# Reading a Nanobody Interface on a Monooxygenase

The target is an antibiotic biosynthesis monooxygenase from Epibacterium ulvae, possibly just one domain of it.

Target sequence: MVKEAAIISLFPVEEFFGELLTLIESMLDKTRTFEGCEQACLMRSDDPAEVVIFTLWSSAEAYQTYVDWRIESGGLLTVQGMIEQDIKIKSYQVVA

The binder is a nanobody of 112 residues, starting as: EVQLVESGGGLVQAGGSLRLSCVASGITIEDHLLAWYRQPPGNERDWVATIHESATKYADSVKGRFTVSRDNAKNTLYLQMNSLEPEDTATYYCWDPRVMIWGQGTLVTVSS

Modelled complex:
């Protein structure tokens, strides 16, 4: 089974950085409950401020099911007020 | 139990002004990030404004017309809306991400 990985980059308003991390951690608690979610890591970098989310999925289908749910639930709207740039999302097939 | 209660909505003519209030109970808003969202009839909820401490950010569509503020002594968040346009018609909600709670909303209708 070919696994799927996703990387999401968020570029927070500096003053909202801590609150964004708190919100994303709460969202990842839900993400981890989805069938096929094998890992979810929340990472940060300072100067410039960036939040990176890595998720690993048992298949592309498991990932797509989660993405569809997240879009339909409106959860992505809640981060919009805390970021400077559009969300960057990229997914990958795992080779090795 | 945490509650956010919006008020101040109503019918107003284009070019008019309204001030919305969001009264919080069960939390002290002083250290919380708070935001205003709005949901136009038949559409999805859109972000309007965010405040945390002294920092604010606004959606491009409302910059220069709307001002978010708070009164910590009254535990209340405000949205001052000036130069209202029909496109501002929506139910307005306040929101606190730390406790993941939305208010019940207050309807603003802007007539031309």
């Amino acid at each position: 089974m070919v696994k799927e990985a996703a990387i999401i980059s968020l570029f927070p308003v500096e003053e909202f950085f801590g609150e964004l991390l708190t919100l994303i951690e709460s969202m990842l608690d839900k993400t981890r409950t989805f069938e096929g979610c094998e890992q979810a890591c929340l990472m940060r970098s300072d100067d410039p401020a960036e939040v990176v989310i890595f998720t690993l999925w048992s298949s592309a289908e498991a990932y797509q099911t989660y993405v569809d749910w997240r879009i339909e639930s409106g959860g992505l709207l809640t981060v919009q007020g805390m970021i400077e740039q559009d969300i960057k999302i990229k997914s990958y097939q795992v080779v090795a | 139990e945490v509650q956010l209660v919006e008020s101040g909505g109503g019918l107003v003519q284009a070019g008019g002004s309204l001030r919305l209030s969001c009264v919080a109970s069960g939390i002290t808003i002083e250290d919380h990030l708070l935001a205003w969202y709005r949901q136009p009839p038949g559409n999805e909820r859109d972000w309007v404004a965010t405040i945390h401490e002294s920092a604010t950010k606004y959606a491009d569509s409302v910059k220069g017309r709307f001002t978010v503020s708070r009164d910590n002594a009254k535990n209340t968040l405000y949205l001052q809306m000036n130069s209202l346009e029909p496109e501002d018609t929506a139910t307005y909600y306040c929101w606190d991400p730390r406790v993941m709670i939305w208010g019940q909303g207050t309807l603003v209708t802007v007539s031309s």

The site on the target has two stretches. One runs from loop residue V13 through helical E15, F16, E19, T22, L23 and S26. The other runs from helical L77, T78 and Q80 into the loop of G81, M82, I83 and E84. Numbering is sequential along each chain and follows no antibody scheme.

All structures and binding effects here are model predictions, and experiments might show something different. Each variant is built from the incumbent, the best design so far, and compared with it.

## CDR3 and its neighbours

Problem: Binder R98, in CDR3, forms a salt bridge with target E19. Does R98K help or hurt binding?

Solution: It is predicted to help, and this variant becomes the incumbent. K98 has no lasting contact with the target. Binder H52 trades a hydrogen bond to the target's E15 backbone for one to E19, while binder W95 lets go of target L23 and M82. Freeing E19 for another partner may be useful, though the contacts do not fully explain the gain.

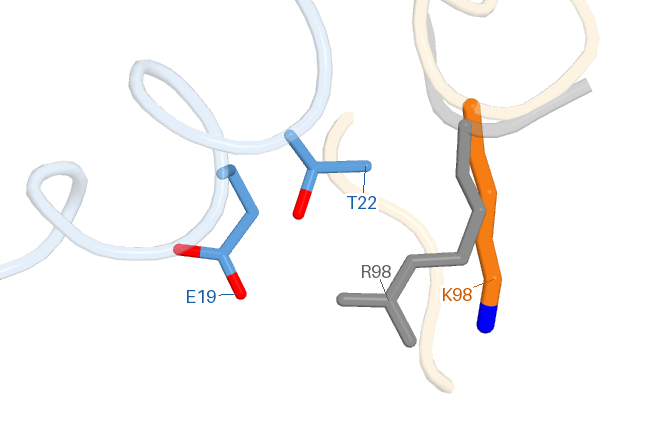
R98K beside target E19 and T22, with the old side chain gray, the new one orange and target residues blue. Only one of the repeated predictions is pictured each time, with dashes for its possible hydrogen bonds; only those that persist from model to model count as bonds in the text.

Problem: Binder L33 in CDR1 touches target F16, E19 and M82. T50 in CDR2 touches target F16 and hydrogen-bonds to the G81 backbone, and M100 in CDR3 meets target L23. Up, down or flat: where does L33R+T50N+M100Y take binding?

Solution: Far down in the prediction, with no reliable placement on the target. Putting charge into a largely nonpolar patch may be costly, but any of the changes could contribute.

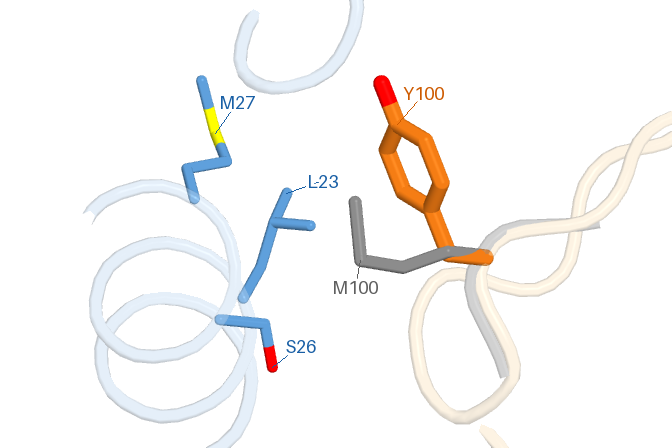
M100Y, laid onto the earlier design's pose, with target L23, S26 and M27.

Problem: M100Q alone replaces the methionine resting against target L23. Is there any cause for concern about binding?

Solution: No, predicted binding improves, and M100Q joins R98K in the incumbent. Q100 still touches target L23 and adds a hydrogen bond to S26, while binder framework residue R45 reaches target L77. Glutamine probably suits this spot because it has methionine's reach and a polar tip for the serine.

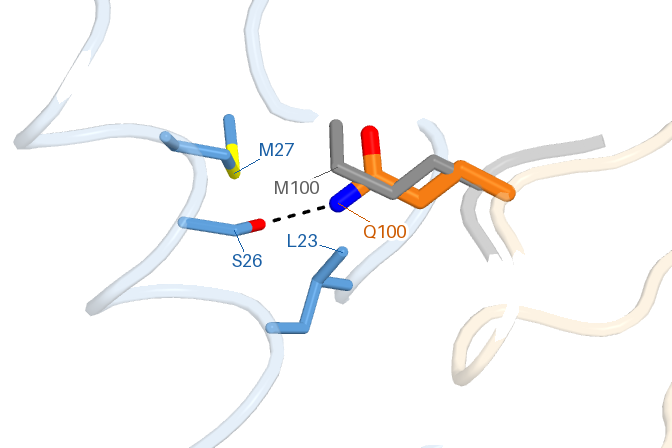
M100Q with target L23, S26 and M27.

## CDR2 and CDR3 around target E19

Problem: Binder E30 in CDR1 has no stable target contact. In CDR2, H52 lies against target F16 and E19, hydrogen-bonding to the latter, and K57 lies against target V13 and F16. Does E30S+H52Y+K57R help or hurt?

Solution: It hurts predicted binding. S30 stays off the target, and Y52 and R57 repeat their predecessors' contacts, so the interface offers no clear explanation.

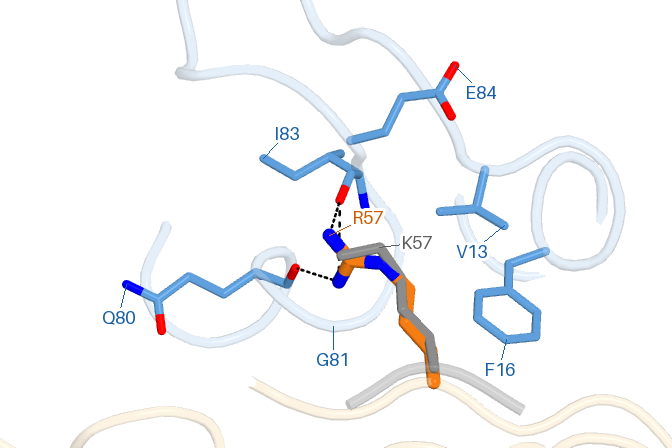
K57R with target V13, F16, Q80, G81, I83 and E84.

Problem: Binder H52 hydrogen-bonds to target E19, T56 in CDR2 only grazes target F16, and P97 in CDR3 rests on target L23 and M82. With H52K+T56A+P97G, is binding up, down or flat?

Solution: Flat, as computed, so the incumbent stays. K52 forms a salt bridge with target E19, while A56 and G97 make no lasting contact. Binder W95 regains target L23 and M82, and binder K57 bonds to the target's I83 backbone. These gains may offset the loss of the proline's packing.

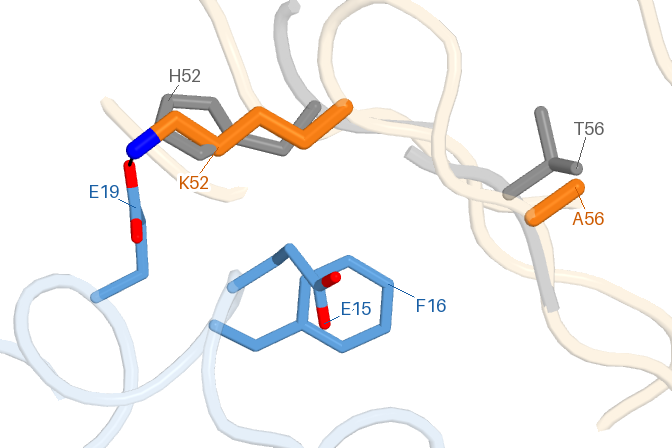
H52K+T56A with target E15, F16 and E19.

Problem: H52K+W95S+Q100W replaces the same histidine, the CDR3 tryptophan touching target T78, and the glutamine at target L23 and S26. Should we worry about binding?

Solution: Yes, it is predicted to worsen. K52 again pairs with target E19, but S95 loses contact and W100 moves to target G75 and T78. Among other shifts, binder framework residue Y37 loses its hydrogen bond to the target's L77 backbone. The CDR3 changes are plausible causes, though neither is tested alone.

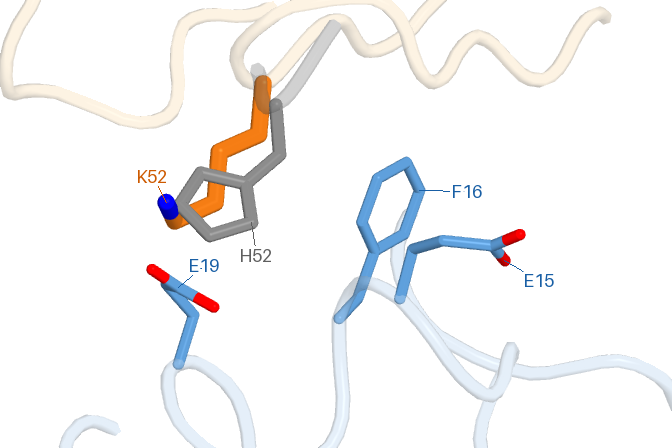
H52K with target E15, F16 and E19.

Problem: Binder E53 sits in CDR2 without a regular partner on the target. Say whether E53D helps or hurts.

Solution: Neither, by prediction, and it is not kept. D53 also stays clear of the target, so shortening the side chain while keeping its charge presumably matters little.

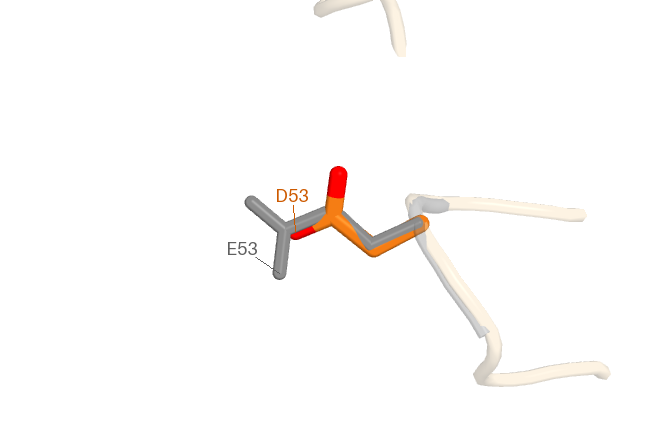
E53D, with no target residue close enough to draw.

Problem: Binder E53 and K98 make no lasting target contact, while P97 touches target L23 and M82. Up, down or flat for E53R+P97Y+K98R?

Solution: Modelled binding goes sharply down. R53 stays free, and R98 restores the salt bridge to target E19. Y97 keeps the proline's partners and adds packing and a backbone hydrogen bond at target T78. However, binder L33 loses target M82, and binder H52 loses target E19. The new contacts may displace more useful ones.

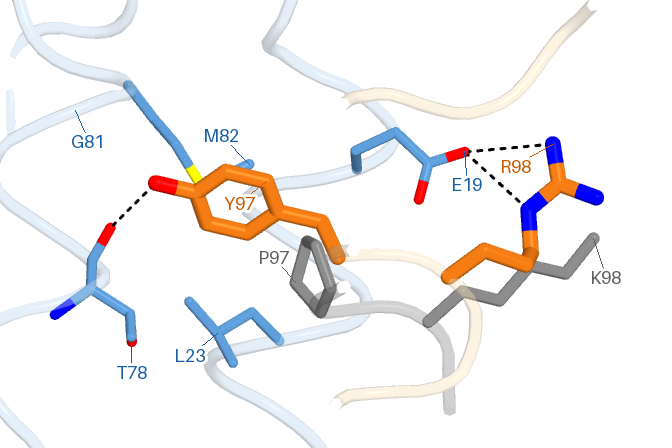
P97Y+K98R with target E19, L23, T78, G81 and M82.

Problem: H52R alone replaces the histidine that touches target F16 and hydrogen-bonds to E19. Need we be concerned?

Solution: No, predicted binding is about the same, and the incumbent stands. R52 touches both target residues and makes a salt bridge with E19. The charge pair seems worth no more than the earlier hydrogen bond, perhaps because charged groups must give up water to meet.

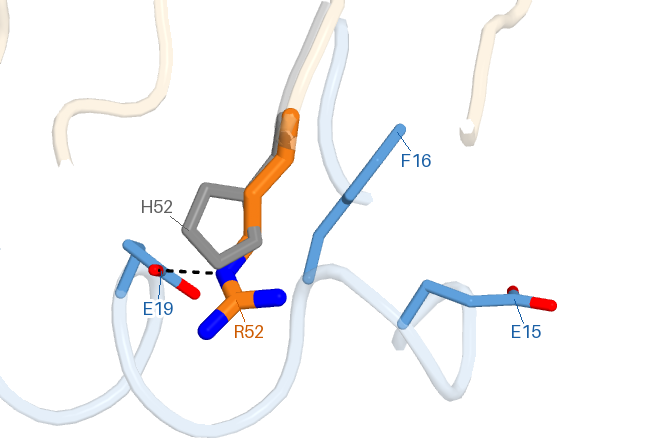
H52R with target E15, F16 and E19.

## The surface around target F16 and M82

Problem: Binder L33 nestles against target F16, E19 and M82. Does L33N help or hurt?

Solution: It hurts badly in the model, which finds no trustworthy bound arrangement. Asparagine is close to leucine in size but polar, suggesting that the target's phenylalanine and methionine need a nonpolar partner here.

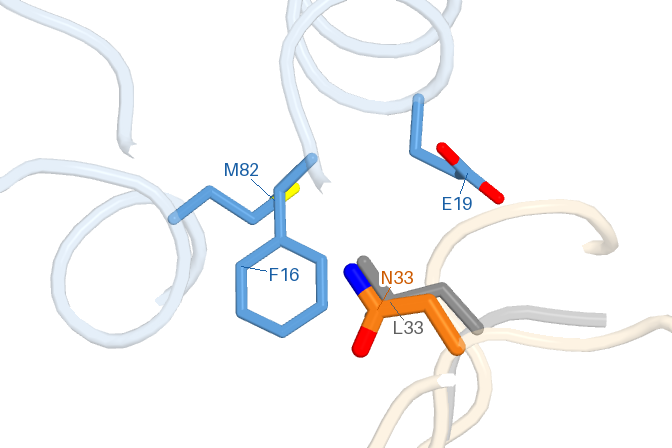
L33N with target F16, E19 and M82.

Problem: Binder T50 touches target F16 and bonds to the G81 backbone, T56 brushes target F16, and W95 meets target T78. Does T50P+T56V+W95F leave binding up, down or flat?

Solution: Far down, as predicted, and the binder's position becomes uncertain. Proline lacks threonine's hydroxyl and can distort a strand, which may matter, but its effect cannot be separated from the other changes.

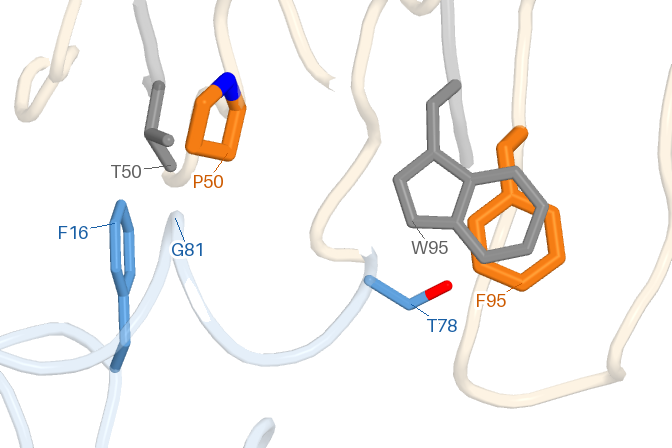
T50P+W95F with target F16, T78 and G81.

Problem: Now take P97Y by itself, replacing the proline against target L23 and M82. Is there reason to worry?

Solution: Yes, binding is expected to weaken. Y97 keeps both contacts and adds target T78, including a backbone hydrogen bond, and binder W102 reaches target L77. Yet binder L33, H52 and Q100 lose their packing against target M82, E19 and L23, respectively. The large ring probably crowds its neighbours out of place.

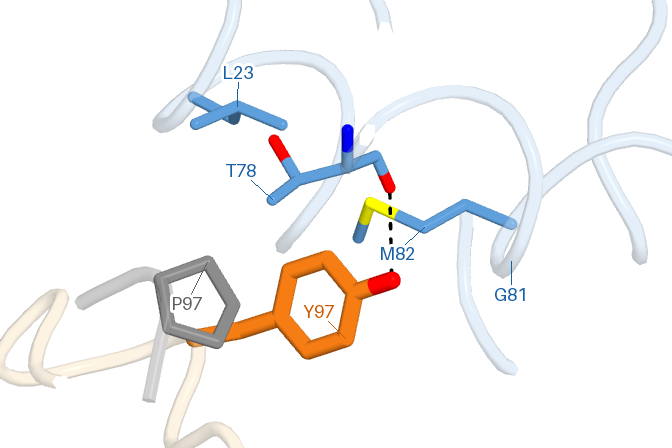
P97Y with target L23, T78, G81 and M82.

Problem: L33V shortens the side chain spanning target F16, E19 and M82. Say whether that helps or hurts.

Solution: It hurts computed binding. V33 holds target E19 and M82 but misses F16. Despite some new contacts elsewhere, binder H52 loses target E19 and binder P97 loses target L23. Being nonpolar is apparently not enough without leucine's reach.

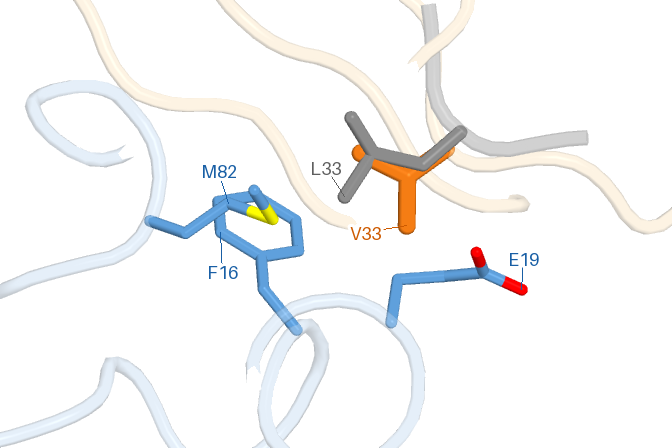
L33V with target F16, E19 and M82.

Problem: Binder A55, in CDR2, sits against target E15 and F16. Up, down or flat for A55K?

Solution: Down, the model predicts. K55 touches the same residues but forms no salt bridge with target E15, while binder K57 gains a bond to the target's I83 backbone. The contacts show no obvious loss, though a long side chain may fit poorly where a methyl group sufficed.

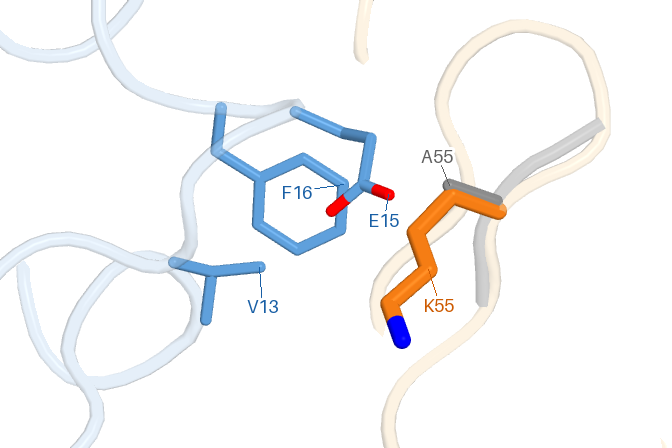
A55K with target V13, E15 and F16.

Problem: A55L puts leucine in place of that same alanine beside target E15 and F16. Should binding concern us?

Solution: Yes, it is predicted to worsen greatly. The contacts match those of the lysine variant and again do not explain the drop. Since both a charged and a nonpolar replacement lose ground, size is the likelier problem.

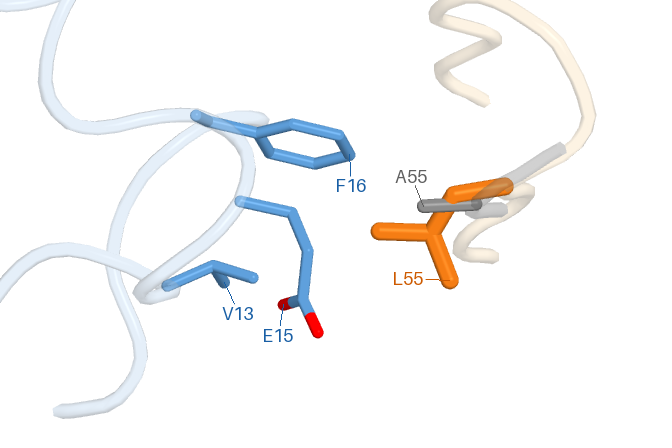
A55L with target V13, E15 and F16.

Problem: Return to binder L33 and its target partners F16, E19 and M82. Does L33T help or hurt?

Solution: It hurts predicted binding severely. T33 touches and hydrogen-bonds to target E19 but leaves F16 and M82, and binder H52 loses its own bond to that glutamate. A polar contact seems a poor substitute for the nonpolar packing.

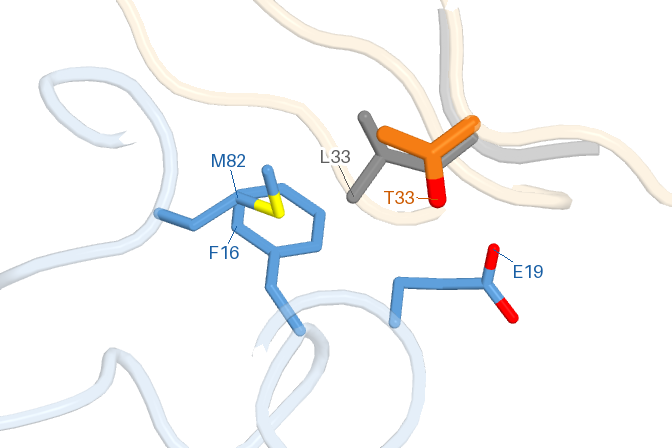
L33T with target F16, E19 and M82.

Problem: L33W puts an aromatic side chain where leucine meets target F16, E19 and M82. Is binding up, down or flat?

Solution: Steeply down in the calculation, with no dependable structure for the complex. Tryptophan is probably too bulky. Together with the shorter and polar replacements, this suggests a space closely matched to leucine.

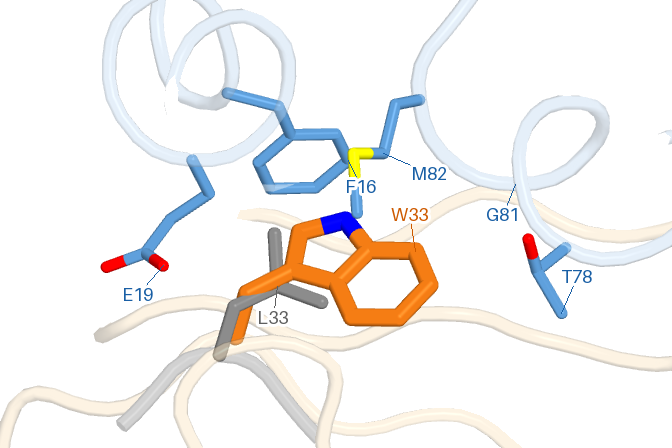
L33W with target F16, E19, T78, G81 and M82.

## The loops along the target's F16 helix

Problem: In CDR2, H52 contacts target F16 and E19, A55 contacts target E15 and F16, and K57 contacts target V13 and F16. Is H52R+A55E+K57W anything to worry about?

Solution: Yes, predicted binding is much worse, and the binder cannot be placed with confidence. H52R alone is neutral, so suspicion falls on the other changes or the combination. A55E enlarges a position that seems to prefer smallness and brings negative charge near target E15.

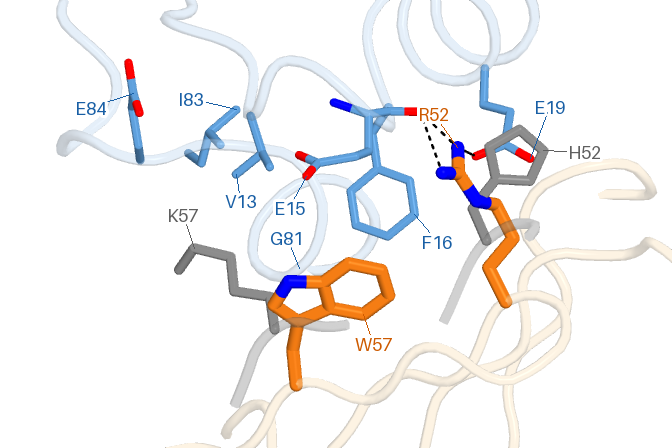
H52R+K57W with target V13, E15, F16, E19, G81, I83 and E84.

Problem: Binder E30 has no steady partner, H52 touches target F16 and bonds to E19, and P97 rests on target L23 and M82. Does E30D+H52Y+P97N help or hurt?

Solution: It helps, by prediction, and all three changes enter the incumbent. D30 stays off the target. Y52 lies against target F16 and E19 without the hydrogen bond. N97 gives up target L23, keeps M82 and bonds to the E19 backbone, while binder framework residue W102 gains target L77. The asparagine's bond is a plausible contributor, especially as H52Y also appears in a losing variant, but no change is isolated here.

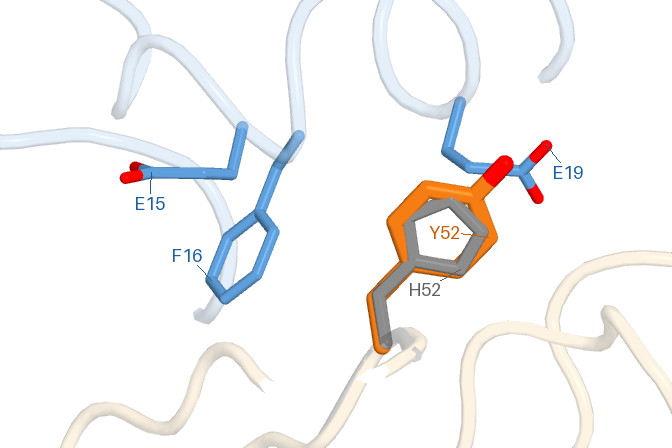
H52Y with target E15, F16 and E19.

## The whole interface

The best design is E30D+H52Y+P97N+R98K+M100Q, predicted to bind far better than the starting nanobody, with a confidently modelled interface.

Final sequence: EVQLVESGGGLVQAGGSLRLSCVASGITIDDHLLAWYRQPPGNERDWVATIYESATKYADSVKGRFTVSRDNAKNTLYLQMNSLEPEDTATYYCWDNKVQIWGQGTLVTVSS

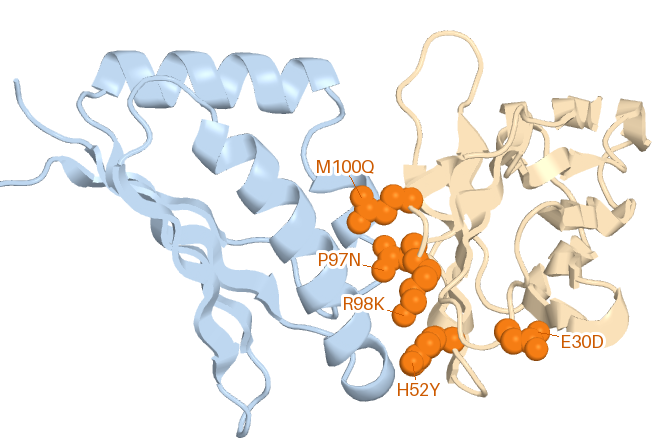
The whole final complex, with the target pale blue, the binder pale orange and side chains that differ from the start as orange spheres.

What does this target want? The predictions favor leucine at binder position 33, bridging target F16 and M82, and a small alanine at 55 beside target E15 and F16. Binder Y37 and T50 hydrogen-bond to the target backbone at L77, T78 and G81, with R45, W47, W95 and W102 packing along that stretch and K57 against target V13 and F16. None of these supporting residues is tested alone.

In CDR3, the predictions favor glutamine at 100 to reach target S26, and lysine over arginine at 98. Position 97 appears to suit a compact residue, with asparagine in the best combination. Position 52 in CDR2 is more permissive, as histidine, tyrosine, lysine and arginine all reach target F16 and E19.

The predictions argue against shorter, polar or much larger residues at binder position 33, added bulk at 55, and tyrosine at 97. They also give little reason to pursue a salt bridge to target E19, or any new contact that costs the packing around target F16 and M82.